# Nanobody design against pyocin activator protein PrtN

The target was pyocin activator protein PrtN from Xanthomonadales.

Target sequence: MDQTRESALKARYGELLSLADLAGVLRYPSVQAIQKARLRGALGLPMFQIPGRRGWLATARAVATYLEDLDTKSNRAMATDEFR

Starting nanobody, numbered sequentially along the chain: EVQLVESGGGVVQPGGSLRLSCVASRITSSVDVMAWYRQTPGNQRDWLATIILRSLKHYADSVKGRFTVSRDNAKNTVYLQMNSLRPEDTALYYCRDLIYEYWGQGTLVTVSS

Predicted complex (target, then binder):
Amino acid sequence: MDQTRESALKARYGELLSLADLAGVLRYPSVQAIQKARLRGALGLPMFQIPGRRGWLATARAVATYLEDLDTKSNRAMATDEFR
Amino acid sequence: EVQLVESGGGVVQPGGSLRLSCVASRITSSVDVMAWYRQTPGNQRDWLATIILRSLKHYADSVKGRFTVSRDNAKNTVYLQMNSLRPEDTALYYCRDLIYEYWGQGTLVTVSS
């Protein structure tokens, strides 16, 4: 499952996604909005900059893992609510 | 907690070669974005090279064509191949995880005749 999602991200964005790419993937209203989330530590996605270059990046693998983790937490939360 | 351990430093003559290794241990996640830096006494650490995933590589102009970064995924190890070494390459060499911003302890390279 992770490999399928990772492959889909790679096919559309390549190996690295920019903040602009991620705004679309994560449904942020703008690049500025996702940049604010990153600066506040609210994004939670592992990101990096290449020294000597501008712009924050994430690997397609990291994004795929991040999305899978969100799905898993949602499933666990629903299962917990069912018992309560 | 990530622990990075560099090795392979030593004394070499000008024009010689060395290969440095950086082994990541106690990793809680993949070490996908790694870099090499070096430092001389009294100076900041200078970036040399970055490797992203298997094959995406970037180099500082000062070492391009002489240094090559690579990785062995099975060993969770990143390498820095240093060729055509010069006395000004004498430094303490560090690897760094650019995502989690951890440093290794460094390995000393001395280039002298």

All structures and binding outcomes here were predicted by modeling, and none was measured.

## CDR1 and CDR2

The first candidate was p.Val33Ile+p.Ile52Leu+p.Leu56Gln. Binder Val33 lay against target Phe48, Ile52 against target Leu16, Phe48 and Ile50, and Leu56 against target Glu15 and Leu16. All told, the variant was predicted to bind far more weakly than the parent sequence, the best design so far. It found no reliable placement on the target. Reshaping two hydrophobic contacts and making a third polar may have spoiled the fit.

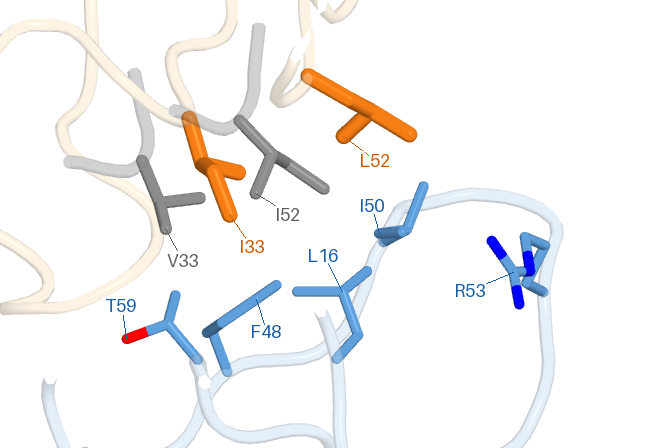
Binder edits p.Ile52Leu and p.Val33Ile near target Leu16, Phe48 and Ile50, with old side chains gray, new ones orange and target residues blue. Each close-up shows one of several predicted models, with close polar atoms joined by dashes; some don't hold up in repeat predictions, and the text doesn't count them.

Next, p.Ser30Pro replaced a CDR1 serine that had no stable target contact. The predicted affinity roughly equaled that of the parent sequence, which was retained. Proline made no lasting contact either, and the loop apparently tolerated its rigidity.

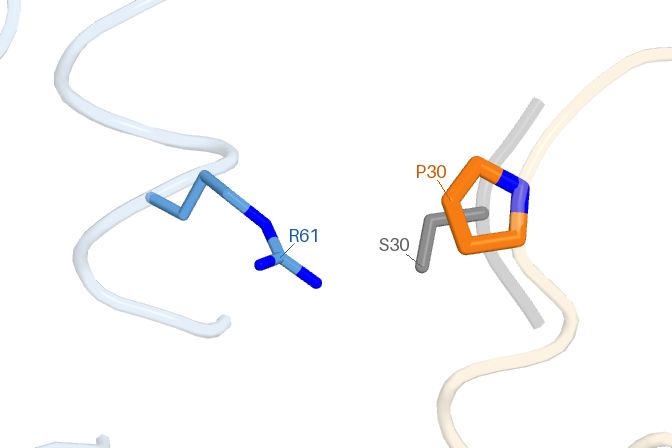
Binder edit p.Ser30Pro with target Arg61.

The edit p.His58Tyr changed a CDR2 histidine that touched target Ile50 and Arg53 and hydrogen-bonded to the arginine. Provided the tyrosine was present, the binder's hold was expected to tighten, and this candidate became the parent sequence. Tyr58 kept both neighbors but lacked the hydrogen bond. Its larger ring probably made a better surface for the isoleucine and the arginine's long side chain.

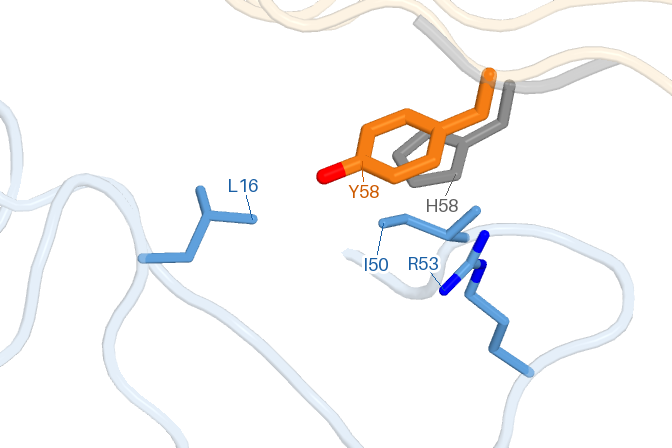
Binder edit p.His58Tyr with target Leu16, Ile50 and Arg53.

In p.Ile52Leu+p.Leu53Ile+p.Tyr58Phe, binder Ile52 had met target Leu16, Phe48 and Ile50, Leu53 had met target Thr59, and Tyr58 had met target Ile50 and Arg53. The modeled interface was much less stable, and the edits were dropped. No dependable complex emerged. Moving side-chain branches and removing a hydroxyl look like mild changes, but together they may have disturbed a close fit.

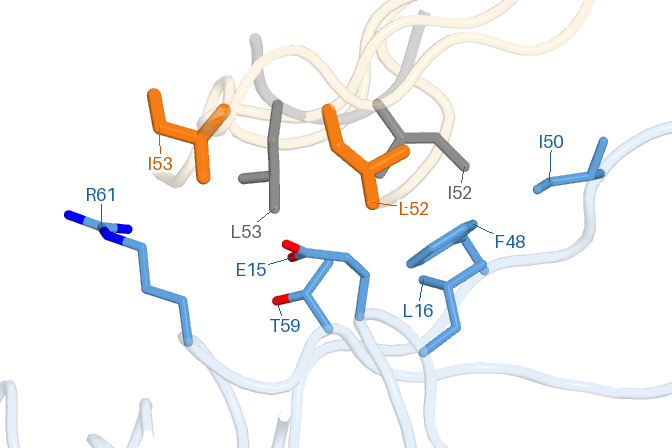
Binder edits p.Ile52Leu and p.Leu53Ile with target Glu15, Leu16, Phe48, Ile50 and Thr59.

The edit p.Ser30Arg lengthened a binder residue that still had no regular partner. With it, predicted binding came out about equal to that of the parent sequence, which stood. The arginine only grazed target Pro46, probably too lightly to matter.

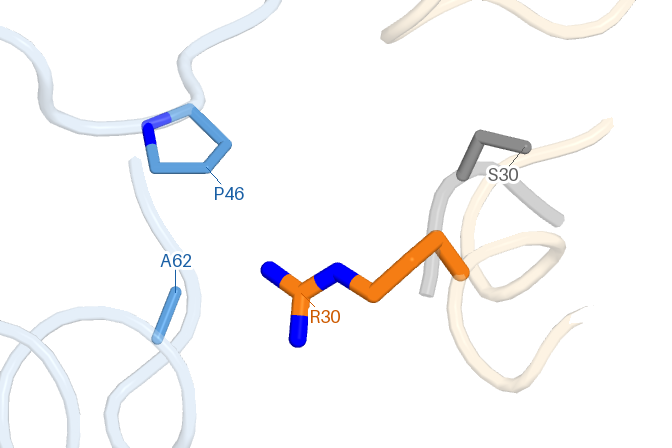
Binder edit p.Ser30Arg with target Pro46 and Ala62.

The edit p.Ile52Val took one carbon from the binder residue resting on target Leu16, Phe48 and Ile50. The binder bearing it performed like the parent sequence in the predictions and was not adopted. Val52 reached only target Phe48, suggesting that the other two contacts were dispensable at this position.

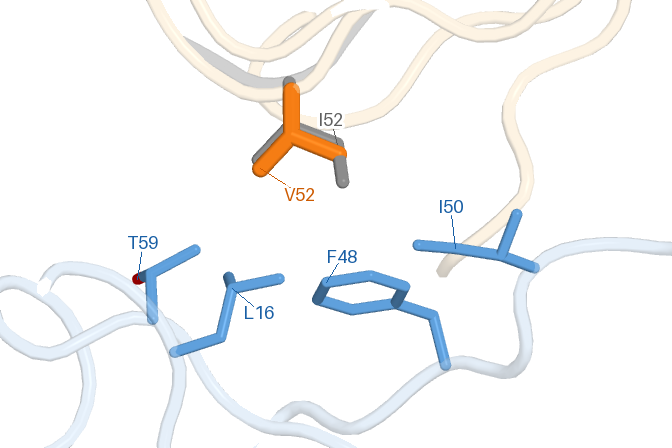
Binder edit p.Ile52Val with target Leu16, Phe48, Ile50 and Thr59.

## The loops around target Phe48 and Glu15

The candidate p.Val33Phe+p.Leu56Trp+p.Ile99Val altered all three loops. Binder Val33 had touched target Phe48, Leu56 target Glu15 and Leu16, and Ile99 target Pro46 and Phe48. Overall, the variant was computed to bind far more weakly and was discarded. Its position on the target was uncertain. The two large rings may have crowded sites that fitted aliphatic side chains.

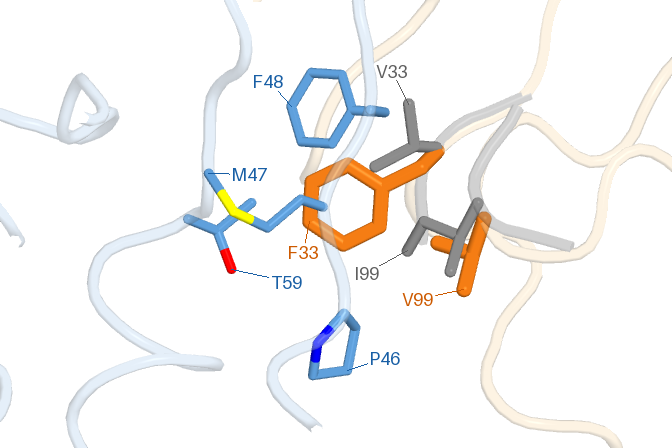
Binder edits p.Ile99Val and p.Val33Phe, laid onto the parent sequence's pose, with target Pro46, Met47, Phe48 and Thr59.

In p.Ile52Val+p.Leu53Gly+p.Tyr58Gln, three CDR2 residues shrank. Ile52 had contacted target Leu16, Phe48 and Ile50, Leu53 target Thr59, and Tyr58 target Ile50 and Arg53. The predicted affinity trailed that of the parent sequence, which was kept. Val52 reached only target Leu16, Gly53 had no steady partner, and Gln58 just brushed the tyrosine's former neighbors. Since valine alone had been tolerated, the other edits or the cumulative loss of packing were likelier causes.

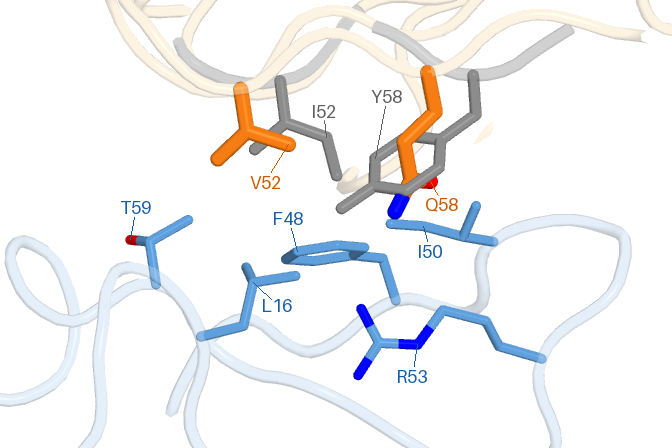
Binder edits p.Ile52Val and p.Tyr58Gln with target Leu16, Phe48, Ile50 and Arg53.

Next came p.Ser30Arg+p.Leu53Ser+p.Ile99Glu. Binder Ser30 had no settled contact, Leu53 lay on target Thr59, and Ile99 on target Pro46 and Phe48. With these edits present, the hold was predicted to tighten, and all three entered the parent sequence. Ser53 hydrogen-bonded to target Glu15, and Glu99 kept the isoleucine's contacts, presumably through its methylene groups. Arg30 leaned on target Arg61 despite their like charges. Binder Leu98 also gained contact with target Phe48, and Tyr100 with target Pro46. The new hydrogen bond and broader CDR3 packing plausibly helped, though no edit could be credited alone.

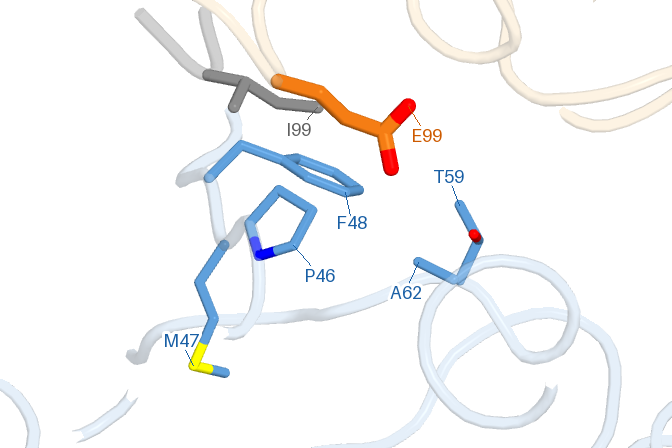
Binder edit p.Ile99Glu with target Pro46, Met47, Phe48, Thr59 and Ala62.

## Positions bordering the interface

The candidate p.Met34Leu+p.Arg54Glu+p.Glu101Gly changed three binder residues that had no persistent target contact. The resulting interface was modeled as more stable, and this became the parent sequence. None of the new residues held a contact either. Binder Ser55, however, gained a hydrogen bond to target Glu15, while Ile52 lost touch with target Ile50. The effect was probably indirect, through loop shape or charge, and the contacts did not reveal which edit mattered.

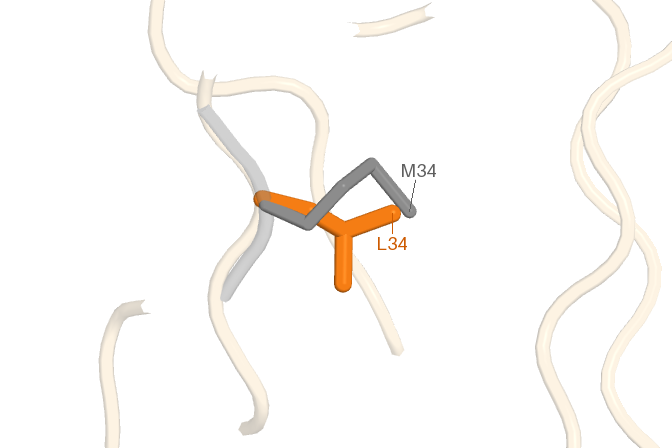
Binder edit p.Met34Leu, with no target residue near enough to be drawn.

## CDR3 and the neighboring loops

Before p.Ser53Tyr+p.Leu56Val+p.Tyr100Glu, binder Ser53 hydrogen-bonded to target Glu15, Leu56 lay against target Glu15 and Leu16, and Tyr100 against target Pro46. With the edits, predicted binding came out far weaker, so the parent sequence stayed. Tyr53 touched target Glu15, Thr59 and Arg61 and hydrogen-bonded to the Arg61 backbone. Yet both serine bonds to target Glu15 disappeared, including that of the unedited Ser55. Val56 kept only target Glu15, and Glu100 had no steady contact. The tyrosine's new contacts apparently could not offset these losses.

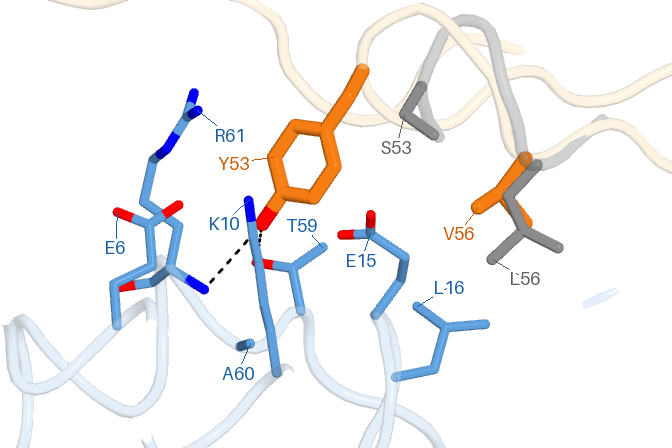
Binder edits p.Ser53Tyr and p.Leu56Val with target Glu15, Leu16, Thr59 and Arg61.

In p.Asp32Trp+p.Val33Phe+p.Glu99Leu, binder Asp32 had formed a salt bridge with target Arg61, Val33 had touched target Phe48, and Glu99 target Pro46 and Phe48. The binder bearing these edits fell far short of the parent sequence in the predictions and was set aside. No convincing bound arrangement was found. Tryptophan could not replace the aspartate's charge, and two adjacent rings may have overfilled the space beside CDR1.

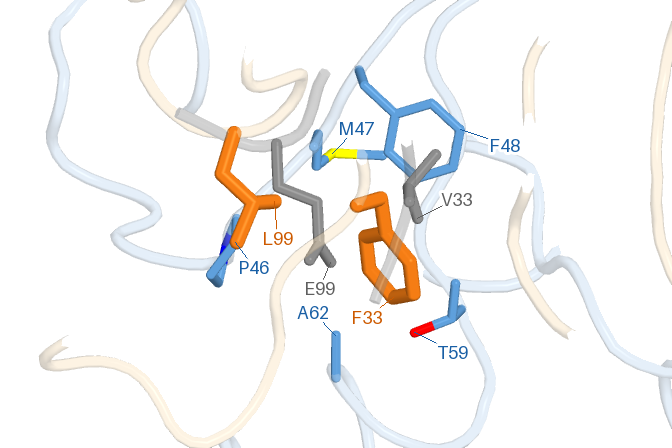
Binder edits p.Glu99Leu and p.Val33Phe with target Pro46, Met47, Phe48 and Thr59.

The candidate p.Leu56Ala+p.Leu98Tyr+p.Glu99Val changed Leu56, which met target Glu15 and Leu16, Leu98, which met target Phe48, and Glu99, which met target Pro46 and Phe48. Taken together, the edits were predicted to weaken binding greatly and were not kept. Tyr98 retained target Phe48 and added Pro51, but Ala56 lost target Leu16, and both Val99 and the unedited Ile52 lost target Phe48. Thinner coverage of those two hydrophobic residues was a likely cause.

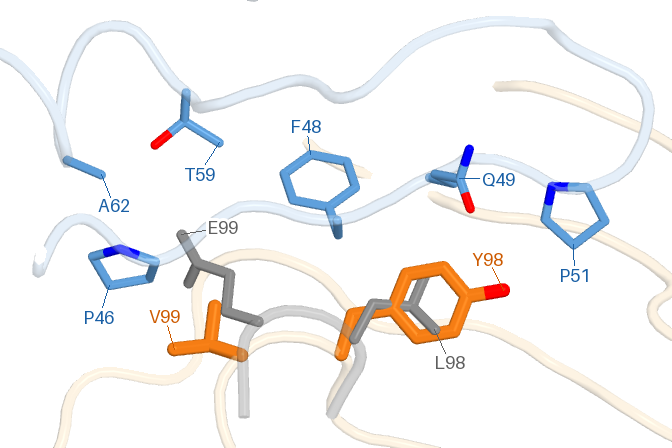
Binder edits p.Leu98Tyr and p.Glu99Val with target Pro46, Phe48 and Pro51.

In p.Leu56Ile+p.Leu98Phe+p.Tyr100Gly, binder Leu56 had rested on target Glu15 and Leu16, Leu98 on target Phe48, and Tyr100 on target Pro46. The computed affinity fell below that of the parent sequence, which remained in place. Ile56 preserved both contacts, Phe98 touched target Phe48 and Pro51, and binder Thr50 reached target Ile50. Gly100 had no regular partner, and binder Ser55 lost its hydrogen bond to target Glu15. The added packing may have come with a shift that disfavored CDR2.

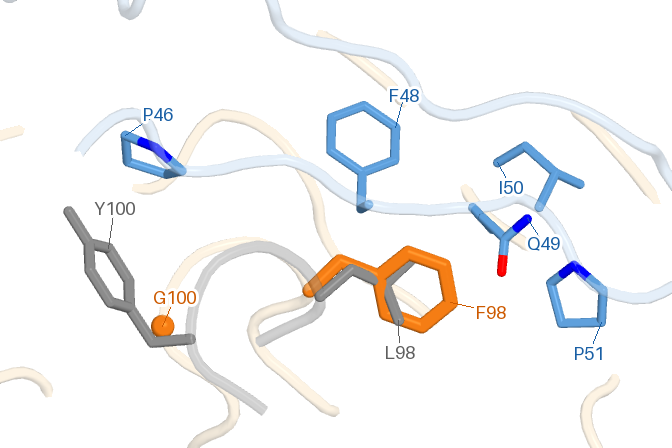
Binder edits p.Leu98Phe and p.Tyr100Gly with target Pro46, Phe48, Ile50 and Pro51.

The single edit p.Tyr100Arg replaced the binder ring lying on target Pro46. With arginine present, the hold was expected to stay about the same, and the parent sequence was retained. Arg100 made no lasting contact, while binder Asp32 gained packing with target Arg61 and Trp47 with target Ile50. The tyrosine's contact thus seemed minor or easily compensated, and its loss alone probably did not explain the earlier setbacks.

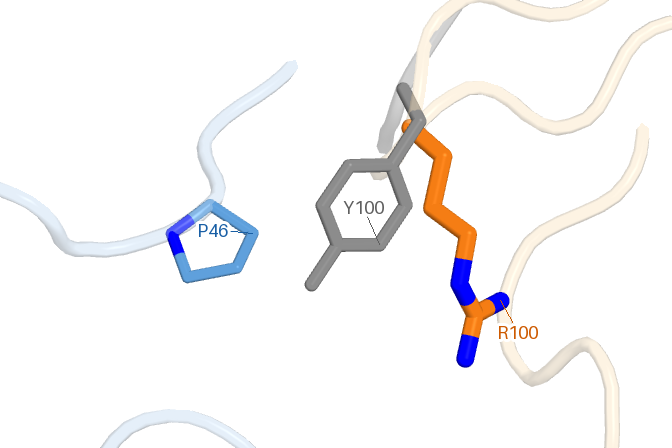
Binder edit p.Tyr100Arg with target Pro46.

The candidate p.Leu56Glu+p.Tyr58Lys+p.Leu98Thr made three packing residues more polar. Leu56 had touched target Glu15 and Leu16, Tyr58 target Ile50 and Arg53, and Leu98 target Phe48. The predicted interface was far less stable, and the candidate was dropped. It settled into no trustworthy binding position. Besides sacrificing hydrophobic surface, the edits would have put Glu56 beside target Glu15 and Lys58 beside target Arg53, both potentially repulsive pairings.

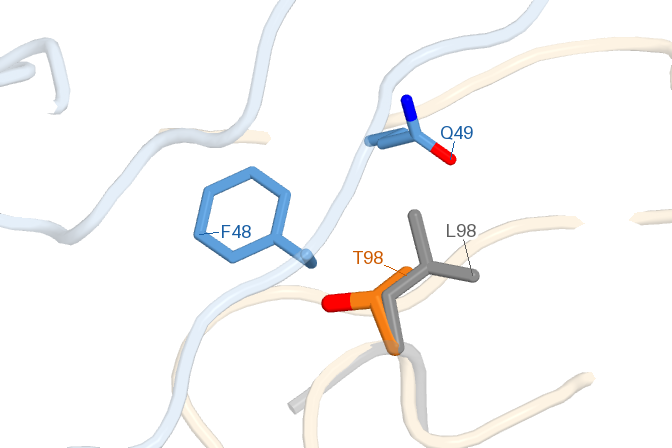
Binder edit p.Leu98Thr, laid onto the parent sequence's pose, with target Phe48 and Gln49.

In p.Ser53Ala+p.Ser55Asn+p.Leu98Phe, both binder serines had hydrogen-bonded to target Glu15, and Leu98 had touched target Phe48. With these edits, modeled binding came out weaker, leaving the parent sequence unchanged. Ala53 only skimmed target Glu15, Asn55 had no stable contact, and binder Leu56 also lost the glutamate. Phe98 added target Pro51, and binder Trp47 and Thr50 reached target Ile50. That extra packing seemingly did not repay the loosening around target Glu15.

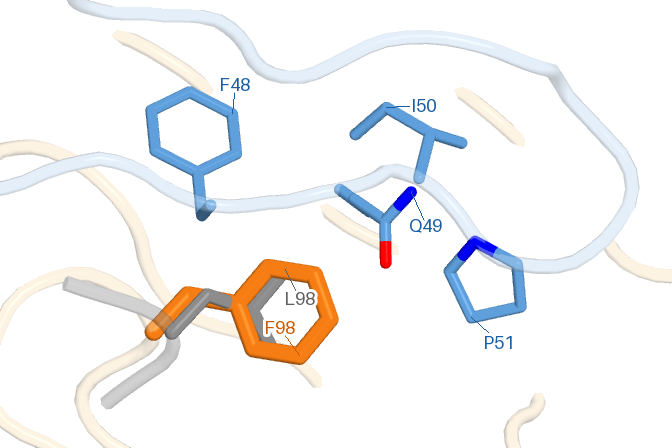
Binder edit p.Leu98Phe with target Phe48, Gln49, Ile50 and Pro51.

## The assembled interface

The best design combined p.His58Tyr, p.Ser30Arg+p.Leu53Ser+p.Ile99Glu and p.Met34Leu+p.Arg54Glu+p.Glu101Gly. It was predicted to bind far better than the starting nanobody, with moderate confidence in the modeled interface.

Final sequence: EVQLVESGGGVVQPGGSLRLSCVASRITSRVDVLAWYRQTPGNQRDWLATIISESLKYYADSVKGRFTVSRDNAKNTVYLQMNSLRPEDTALYYCRDLEYGYWGQGTLVTVSS

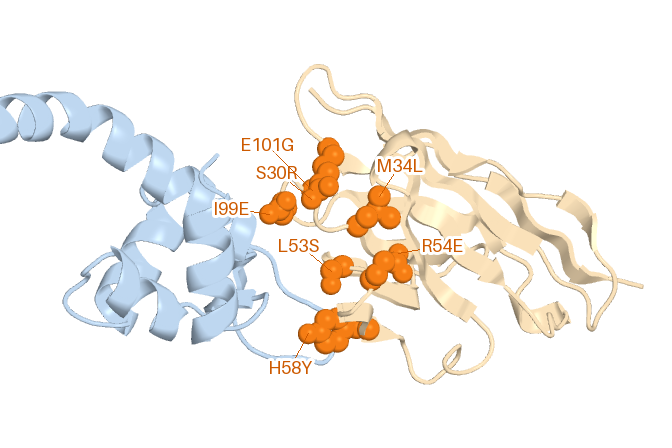
The whole final complex, with the target pale blue, the binder pale orange and side chains that differ from the start as orange spheres.

The predictions favored aliphatic side chains around target Phe48 and Leu16: binder Val33, Ile52, Leu56 and Leu98, with valine also tolerated at 52. Binder Glu99 covered target Pro46 and Phe48, and framework Trp47 lay on target Pro51. Tyrosine at binder position 58, against target Ile50 and Arg53, was the only edit to improve predicted binding by itself.

The favored polar contacts were small hydroxyl side chains at binder positions 53 and 55 facing target Glu15, and an acidic Asp32 paired with target Arg61. Binder positions 30 and 100 were more permissive.

The predictions argued against extra bulk at binder position 33, leucine at 52, replacing Leu56 or Leu98, giving up the serine hydrogen bonds, and placing like charges beside target Glu15 or Arg53. Each of these cautions came from combined edits, so the individual costs remained uncertain.